The target is an ACT domain-containing protein from Candidatus Woesearchaeota archaeon.

Target sequence: MTSTKQLEMFVRLVMPDNIALTAKHTLLKMGFKLADLRREDYFRFEADAKNTEELKNLLAKTDVLANANKHKVSFDLERDGTKILVTEIDNTSQGLLHTLRERLGFAQIHAASNGTLWTFIGCTEEDAVKMTKELLINEHYQEFKVLQ

Starting minibinder sequence: MSERERRKRRLLRSLWRFHQEQAAEFREEARRVFEENGGSPEEAEDVVAEFRLFFRRIIRKLQ

Predicted structure:
Amino acid sequence: MTSTKQLEMFVRLVMPDNIALTAKHTLLKMGFKLADLRREDYFRFEADAKNTEELKNLLAKTDVLANANKHKVSFDLERDGTKILVTEIDNTSQGLLHTLRERLGFAQIHAASNGTLWTFIGCTEEDAVKMTKELLINEHYQEFKVLQ
Amino acid sequence: MSERERRKRRLLRSLWRFHQEQAAEFREEARRVFEENGGSPEEAEDVVAEFRLFFRRIIRKLQ
Repeated sequence: MTSTKQLEMFVRLVMPDNIALTAKHTLLKMGFKLADLRREDYFRFEADAKNTEELKNLLAKTDVLANANKHKVSFDLERDGTKILVTEIDNTSQGLLHTLRERLGFAQIHAASNGTLWTFIGCTEEDAVKMTKELLINEHYQEFKVLQ
Repeated sequence: MSERERRKRRLLRSLWRFHQEQAAEFREEARRVFEENGGSPEEAEDVVAEFRLFFRRIIRKLQ
């Protein structure tokens, strides 16, 4: 029996992330209170897979998603803080899906999307939303949601 | 020049100073860490380039 599974993939730098540090510094200078700010590349896939562990291993080795020299990969959403997912409004991820299916042979993947995941530590969800609107998105090209 | 514009200029100068203080150390740390993981100097420069682009976005957003 084959079922469609949804899979989330999180990609972060193996070193301290200066983009996140600069964003945190800027928000603090703007008057917000924040204990920590983290950033990851985010991917979501829909796939026909009986056992997702093999698919995870293949995805983690796929250079268009992550580079083992630069990144650490996880497939589990950490439960700390407020999670804000930023995505581009007109980015259908058709290029990513095409690459995965047609060039890399992931015939089992039927949908793919990507974005940037920001984790806010030491503030309310309301403040995280305000900080995102004030600094972390270009509202002309990007949207966001609280990821639960 | 208005008080709002003075506050904005002070913020932008603070961000430029922060960027200057961090950039050289970040580049050297990226080269070291990626070399230890089997990476190349080009891969470290890619991460530095992403940082520079993000910083310009912040500056543009705040202006």

All structures and binding outcomes here are computed predictions, not laboratory measurements.

## Trial 1: Position 54

Swapping Phe54→Trp on the binder leaves predicted binding about level with the starting design. Phe54, on the binder's second helix, rests against the target's Ile19, Ala23 and Trp118. The larger tryptophan keeps Ile19 and Ala23 but trades Trp118 for Thr22, while binder Glu50 gains a salt bridge to target Arg39. These gains and losses may cancel. The starting sequence remains the working design, on which the next swaps are made.

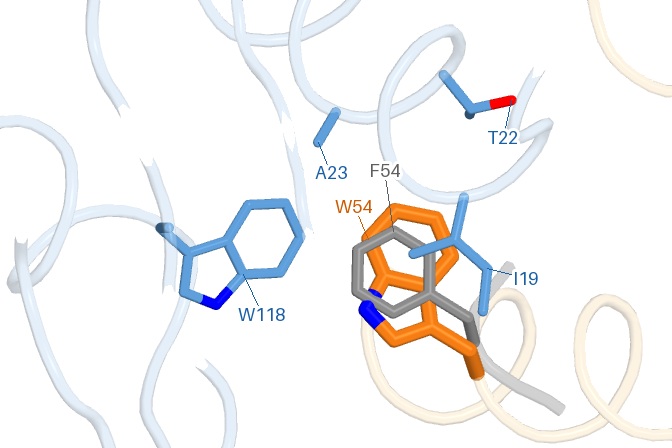
Phe54→Trp, with the old side chain in gray, the new one in orange, and target Ile19, Thr22, Ala23 and Trp118 in blue. Dashes in these pictures mark polar contacts in a single prediction; the discussion ignores those that don't recur across predictions.

## Trial 2: Positions 26, 47 and 58

Together, Phe26→Trp, Val47→Trp and Ile58→Asn make a far weaker predicted binder. Beforehand, Phe26 on the first helix touches target Met15 and Asn18, while Val47 and Ile58 on the second meet target Leu13 and Leu135, respectively. The variant cannot be placed reliably on the target. The tryptophans may crowd the interface, and polar asparagine may suit a leucine neighbor poorly, but their effects cannot be separated.

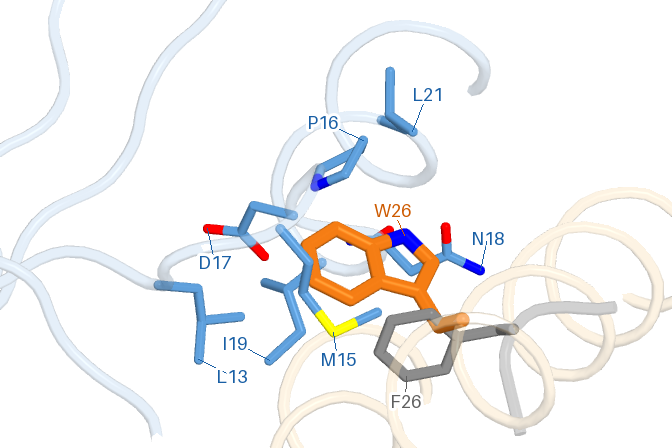
Phe26→Trp, overlaid on the working design's pose, near target Met15, Pro16 and Asn18.

## Trial 3: Positions 18 and 26

For Phe18→Leu with Phe26→Ile, computed binding is far lower. Both rings sit on the first helix, Phe18 against target Thr22 and His25, and Phe26 against Met15 and Asn18. No dependable bound arrangement emerges after the swaps. The replacements are still hydrophobic, which suggests that size or shape matters at one or both positions.

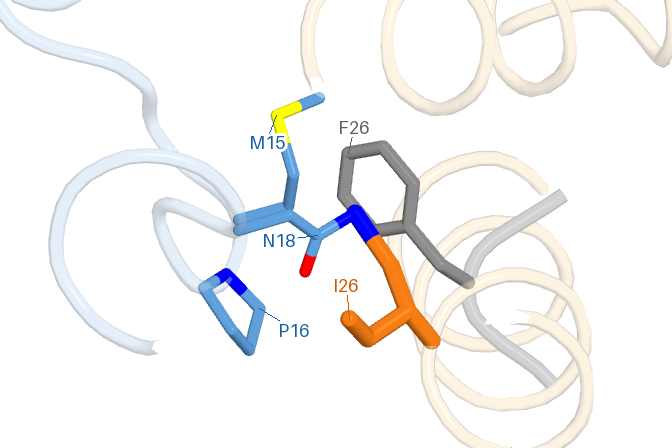
Phe26→Ile beside target Met15, Pro16 and Asn18.

## Trial 4: Positions 34, 55 and 61

Between the working design and a variant with Phe34→Glu, Phe55→Leu and Lys61→Trp, the prediction strongly favors the working design. Its Phe34 lies against target Val14, Met15 and Lys70, Phe55 only grazes Thr22, and Lys61 hydrogen-bonds to the backbone of target Lys133 and Ile137. The variant's placement is uncertain. Putting a charge among nonpolar atoms could be costly, as could losing lysine's flexible hydrogen-bond donor.

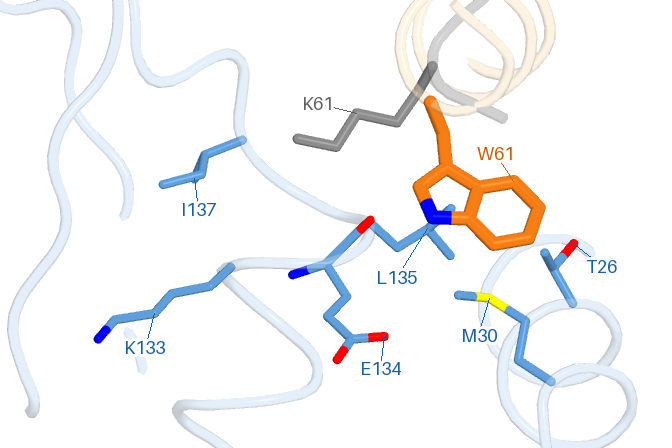
Lys61→Trp, overlaid on the working design's pose, near target Lys133, Glu134, Leu135 and Ile137.

## Trial 5: Position 30

Ala30→Ile on the binder sends predicted binding sharply down. Ala30 contacts target Met15, as do its first-helix neighbors Phe26, Glu29, Val33 and Phe34. With isoleucine, the complex has no trustworthy geometry. Alanine's small methyl group probably leaves room for the methionine that a bulkier side chain takes away.

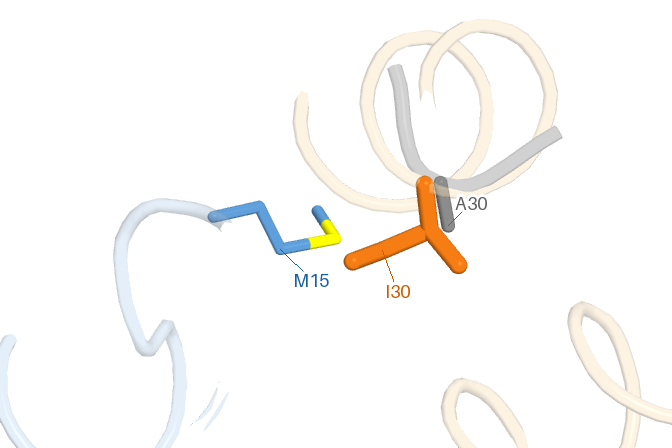
Ala30→Ile, overlaid on the working design's pose, beside target Met15.

## Trial 6: Positions 26, 34 and 51

Phe26→His, Phe34→Leu and Phe51→Ile leave a design expected to bind much more weakly. The original rings cover neighboring parts of the target: Phe26 and Phe34 share Met15, and Phe51 reaches from the second helix to Asn18 and Ile19. The new contacts cannot be read with confidence. Smaller or more polar side chains may leave this patch poorly covered, though no single swap can be blamed.

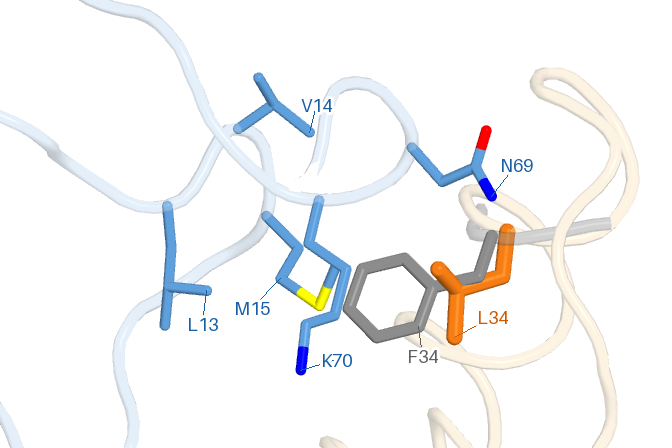
Phe34→Leu beside target Val14, Met15 and Lys70.

## Trial 7: Positions 15, 22 and 54

With Leu15→Lys, Gln22→Leu and Phe54→Leu, modelled binding is much lower. On the first helix, Leu15 leans on target Thr26 and Gln22 just brushes Asn18; on the second, Phe54 covers Ile19, Ala23 and Trp118. The variant finds no convincing fit. Plausible costs are a charge replacing a nonpolar contact at position 15 and a smaller hydrophobic surface at 54.

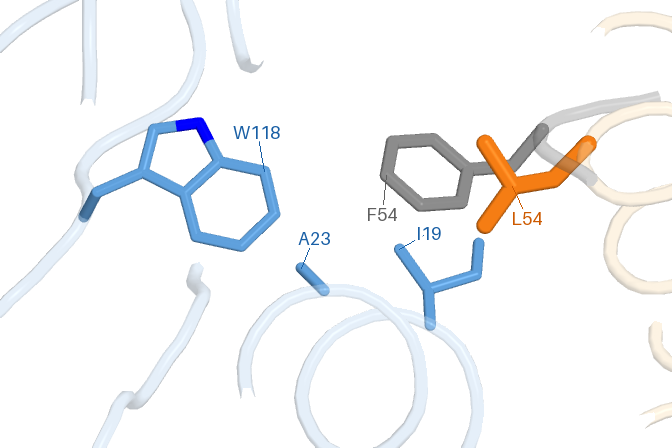
Phe54→Leu, overlaid on the working design's pose, near target Ile19, Ala23 and Trp118.

## Trial 8: Positions 7, 18 and 57

Of the working design and a variant carrying Arg7→Lys, Phe18→Gln and Arg57→Phe, the better predicted binder is the variant. Position 7 makes no lasting target contact in either. Gln18 replaces the ring's packing with a hydrogen bond to target His25. On the second helix, Phe57 gives up arginine's hydrogen bond to the backbone of target Leu136 and settles against Leu136, Ile137 and Asn138, a partly hydrophobic stretch that may suit a ring.

Elsewhere, binder Ser14 gains a hydrogen bond to target Lys29, and binder Glu50 a salt bridge to Arg39. Credit cannot be divided among the swaps, and all three enter the working design.

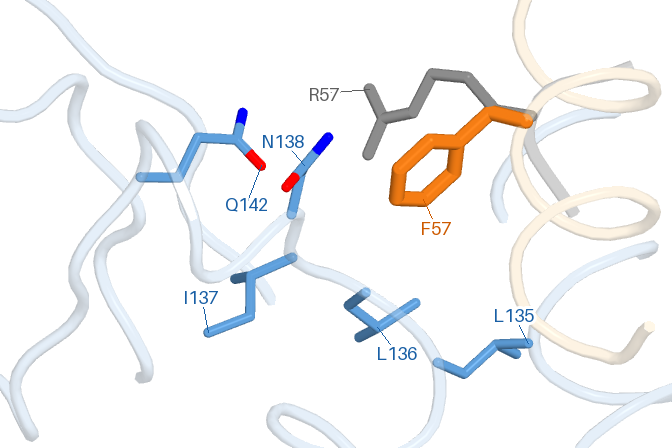
Arg57→Phe beside target Leu136, Ile137 and Asn138.

## Trial 9: Positions 11 and 50

Leu11→Phe and Glu50→Asp bring predicted binding far below that of the new working design. Leu11, on the first helix, lies along target Lys29, while Glu50 touches Ile19 and pairs with Arg39. How the variant would sit is unclear. Aspartate keeps the charge but may be too short for the salt bridge, or phenylalanine may fit leucine's space badly.

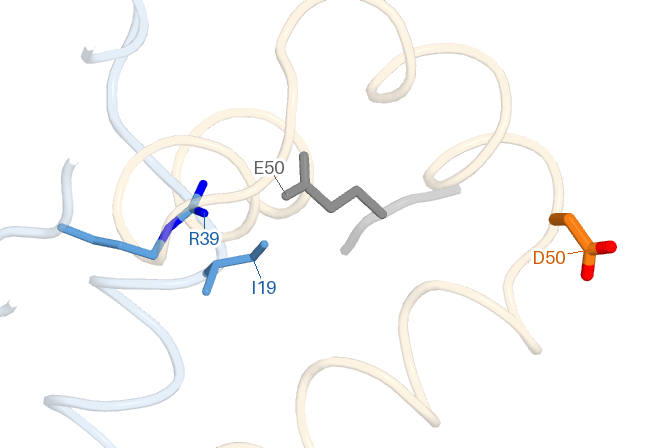
Glu50→Asp, overlaid on the working design's pose, near target Ile19 and Arg39.

## Trial 10: Position 30

Ala30→Leu yields a far weaker predicted binder. Where alanine sat against target Met15, leucine gives no reliable complex to inspect. Leucine suits helices better than isoleucine does, yet both fare badly here, so bulk is a likelier cause than helix preference.

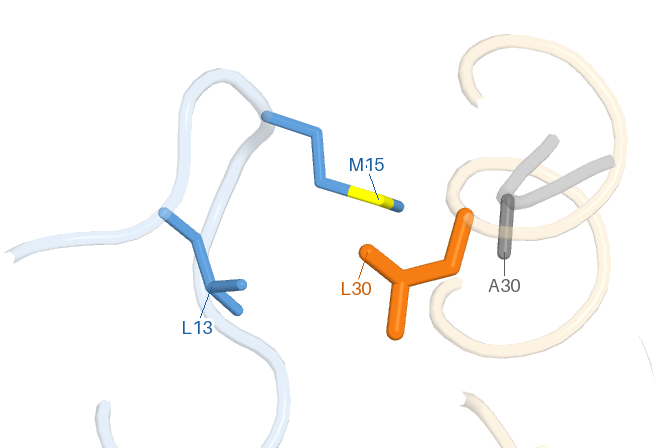
Ala30→Leu, overlaid on the working design's pose, near target Leu13 and Met15.

## Trial 11: Positions 43 and 54

For Glu43→Asn with Phe54→Leu, expected binding is far lower. Glu43, early in the second helix, hydrogen-bonds to target Asn67 and rests on Lys70. Asparagine is shorter and uncharged, and leucine offers less surface to target Ile19, Ala23 and Trp118. Either could matter, but the variant's position is unresolved. Leu54 has now appeared in two large losses, never on its own.

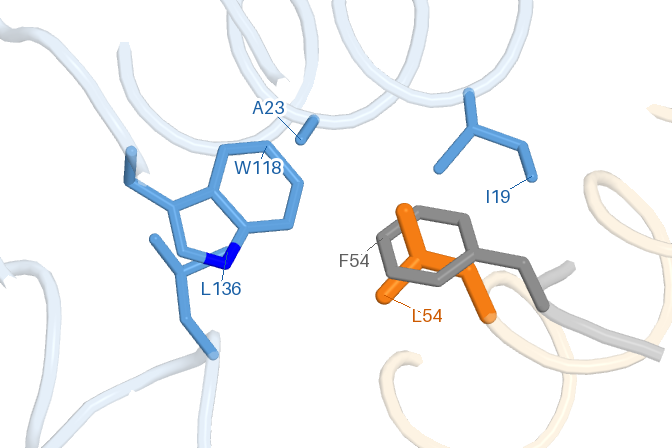
Phe54→Leu beside target Ile19, Ala23, Trp118 and Leu136.

## Trial 12: Position 15

Set against the Leu15→Phe variant, the working design is by far the better predicted binder. Leu15 touches target Thr26, whereas phenylalanine holds no consistent contact. Near the binder's C-terminus, Lys61 also loses its packing with target Glu134, and Leu62 comes away from Met30 and Leu135. The ring may pry this end of the helix pair off the target.

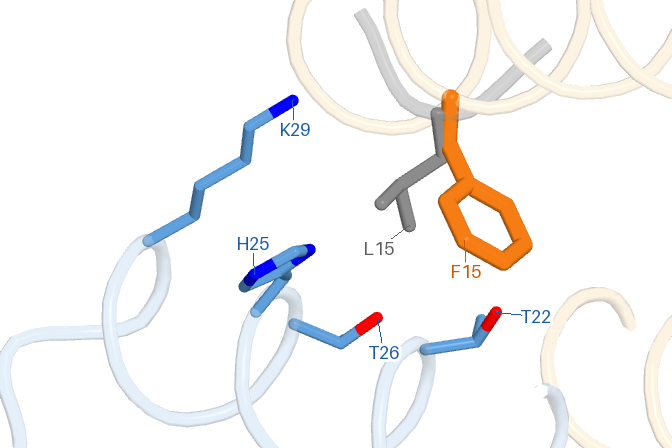
Leu15→Phe beside target Thr22, His25, Thr26 and Lys29.

## Trial 13: Position 18

Gln18→Lys on the binder drives computed binding steeply down. The hydrogen bond to target His25 disappears, lysine finds no stable partner, and the binder sits differently on the target. A positive charge may be unwelcome near target His25 and Lys29, though the contacts alone do not explain the rearrangement.

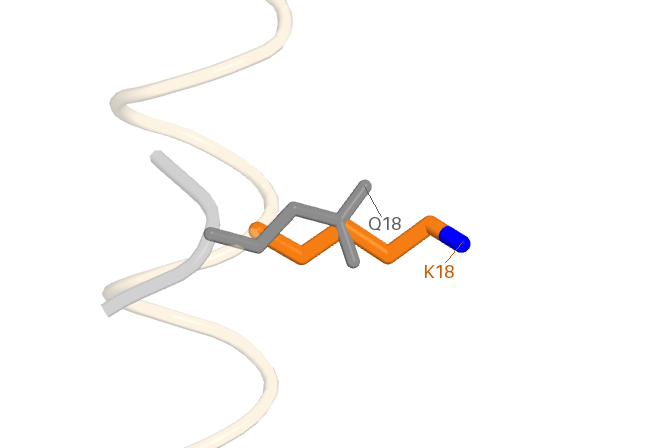
Gln18→Lys, with the old binder overlaid on the new pose and no target residue near enough to draw.

## Trial 14: Positions 18 and 46

Gln18→Phe and Asp46→Glu produce a stronger predicted binder. The restored ring exchanges glutamine's hydrogen bond for packing against target Thr22 and His25. On the second helix, Asp46 scarcely reaches target Lys70, while glutamate, one carbon longer, forms a salt bridge with it. Binder Glu43 also gains packing against target Asn69.

The improvement comes even though binder Ser14 loses its bond to Lys29 and Glu50 leaves Ile19 and Arg39. Either swap, or both, may be responsible, and both join the working design.

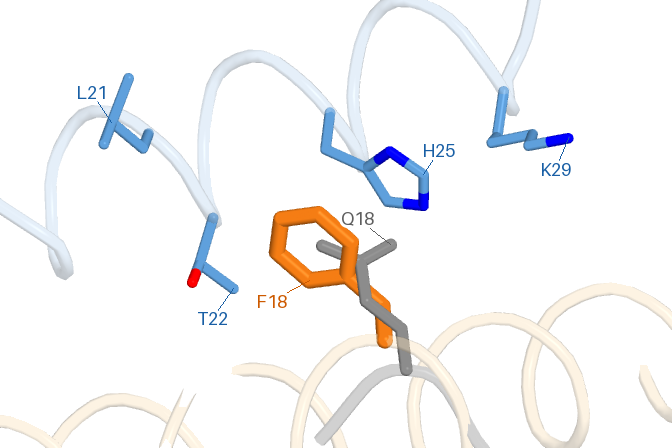
Gln18→Phe beside target Leu21, Thr22, His25 and Lys29.

## Trial 15: Position 37

For Asn37→Arg, predicted binding is higher. Asn37, late in the first helix, touches only target Asn69. Arginine keeps that contact, extends to Val14, and hydrogen-bonds to the backbone of Ala68 and Asn69. Its length likely lets it pack along the surface while offering donors to backbone carbonyls beyond asparagine's reach. This swap is made alone, so it earns the credit, and the working design takes it up.

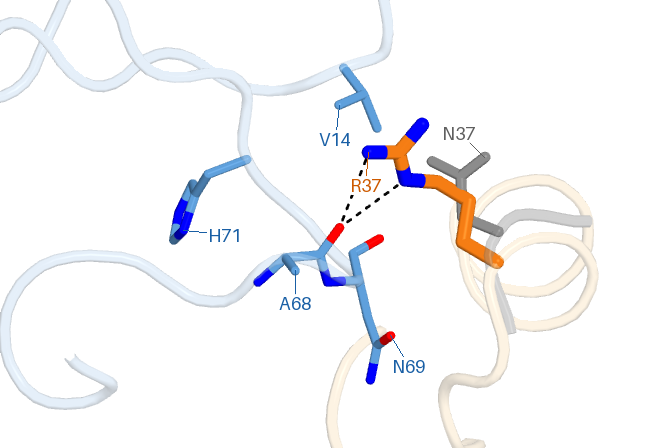
Asn37→Arg beside target Val14, Ala68, Asn69 and His71.

## Trial 16: Position 34

Comparing the Phe34→Gln variant with the working design, the prediction favors the working design by a wide margin. Glutamine gains a hydrogen bond to the backbone of target Asn69 but surrenders the ring's packing against Val14, Met15 and Lys70. Binder Phe26, Glu29 and Ala30 all lose Met15 too. New contacts from binder Glu29 to Pro16 and Val47 to Met15 do not compensate, suggesting that the ring organizes the packing around this methionine.

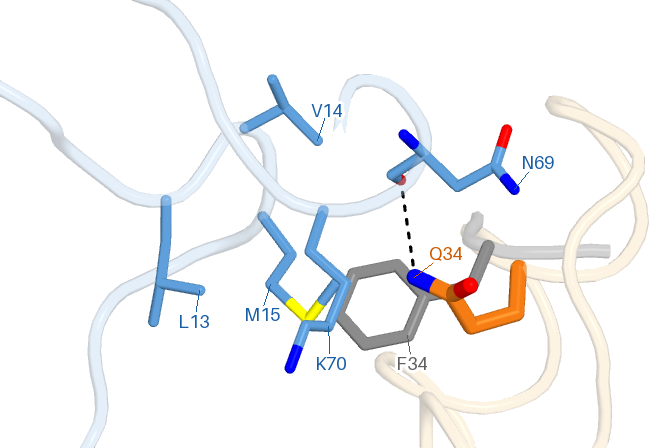
Phe34→Gln beside target Val14, Met15, Asn69 and Lys70.

## What the predictions favor

The best design overall is the working design from trial 15, carrying Arg7→Lys, Asn37→Arg, Asp46→Glu and Arg57→Phe. It is predicted to bind far better than the start, with a confidently modelled interface.

Final sequence: MSERERKKRRLLRSLWRFHQEQAAEFREEARRVFEERGGSPEEAEEVVAEFRLFFRFIIRKLQ

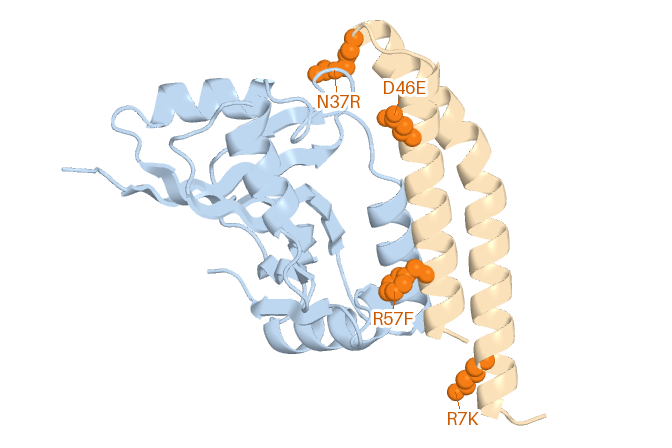
The final complex, with the target pale blue, the binder pale orange, and side chains that differ from the start as orange spheres.

The predictions favor a closely fitted, largely hydrophobic face. Binder Phe26, Glu29, Ala30, Val33 and Phe34 surround target Met15, with the clearest evidence for a small residue at 30 and a ring at 34. Phe18, Phe51 and Phe54 cover the target helix from Asn18 to His25, and tryptophan serves about equally at 54. Aliphatic Leu11, Leu15, Ile58 and Leu62 meet the patch formed by target Thr26, Lys29, Met30 and Leu135. Phe57 adds packing on target Leu136 through Asn138, though its benefit is never isolated.

At the edges, the predictions favor long polar side chains. Binder Arg37 reaches the backbone of target Ala68 and Asn69, and is the only swap to improve the design alone. With less direct support, Glu43 bonds to target Asn67 and Asn69, Glu46 pairs with Lys70, and Lys61 bonds to the backbone of Lys133 and Ile137.

The predictions argue against bulk at binder position 30, phenylalanine at 15, lysine at 18 and glutamine at 34, and against replacing several interface rings at once with smaller side chains.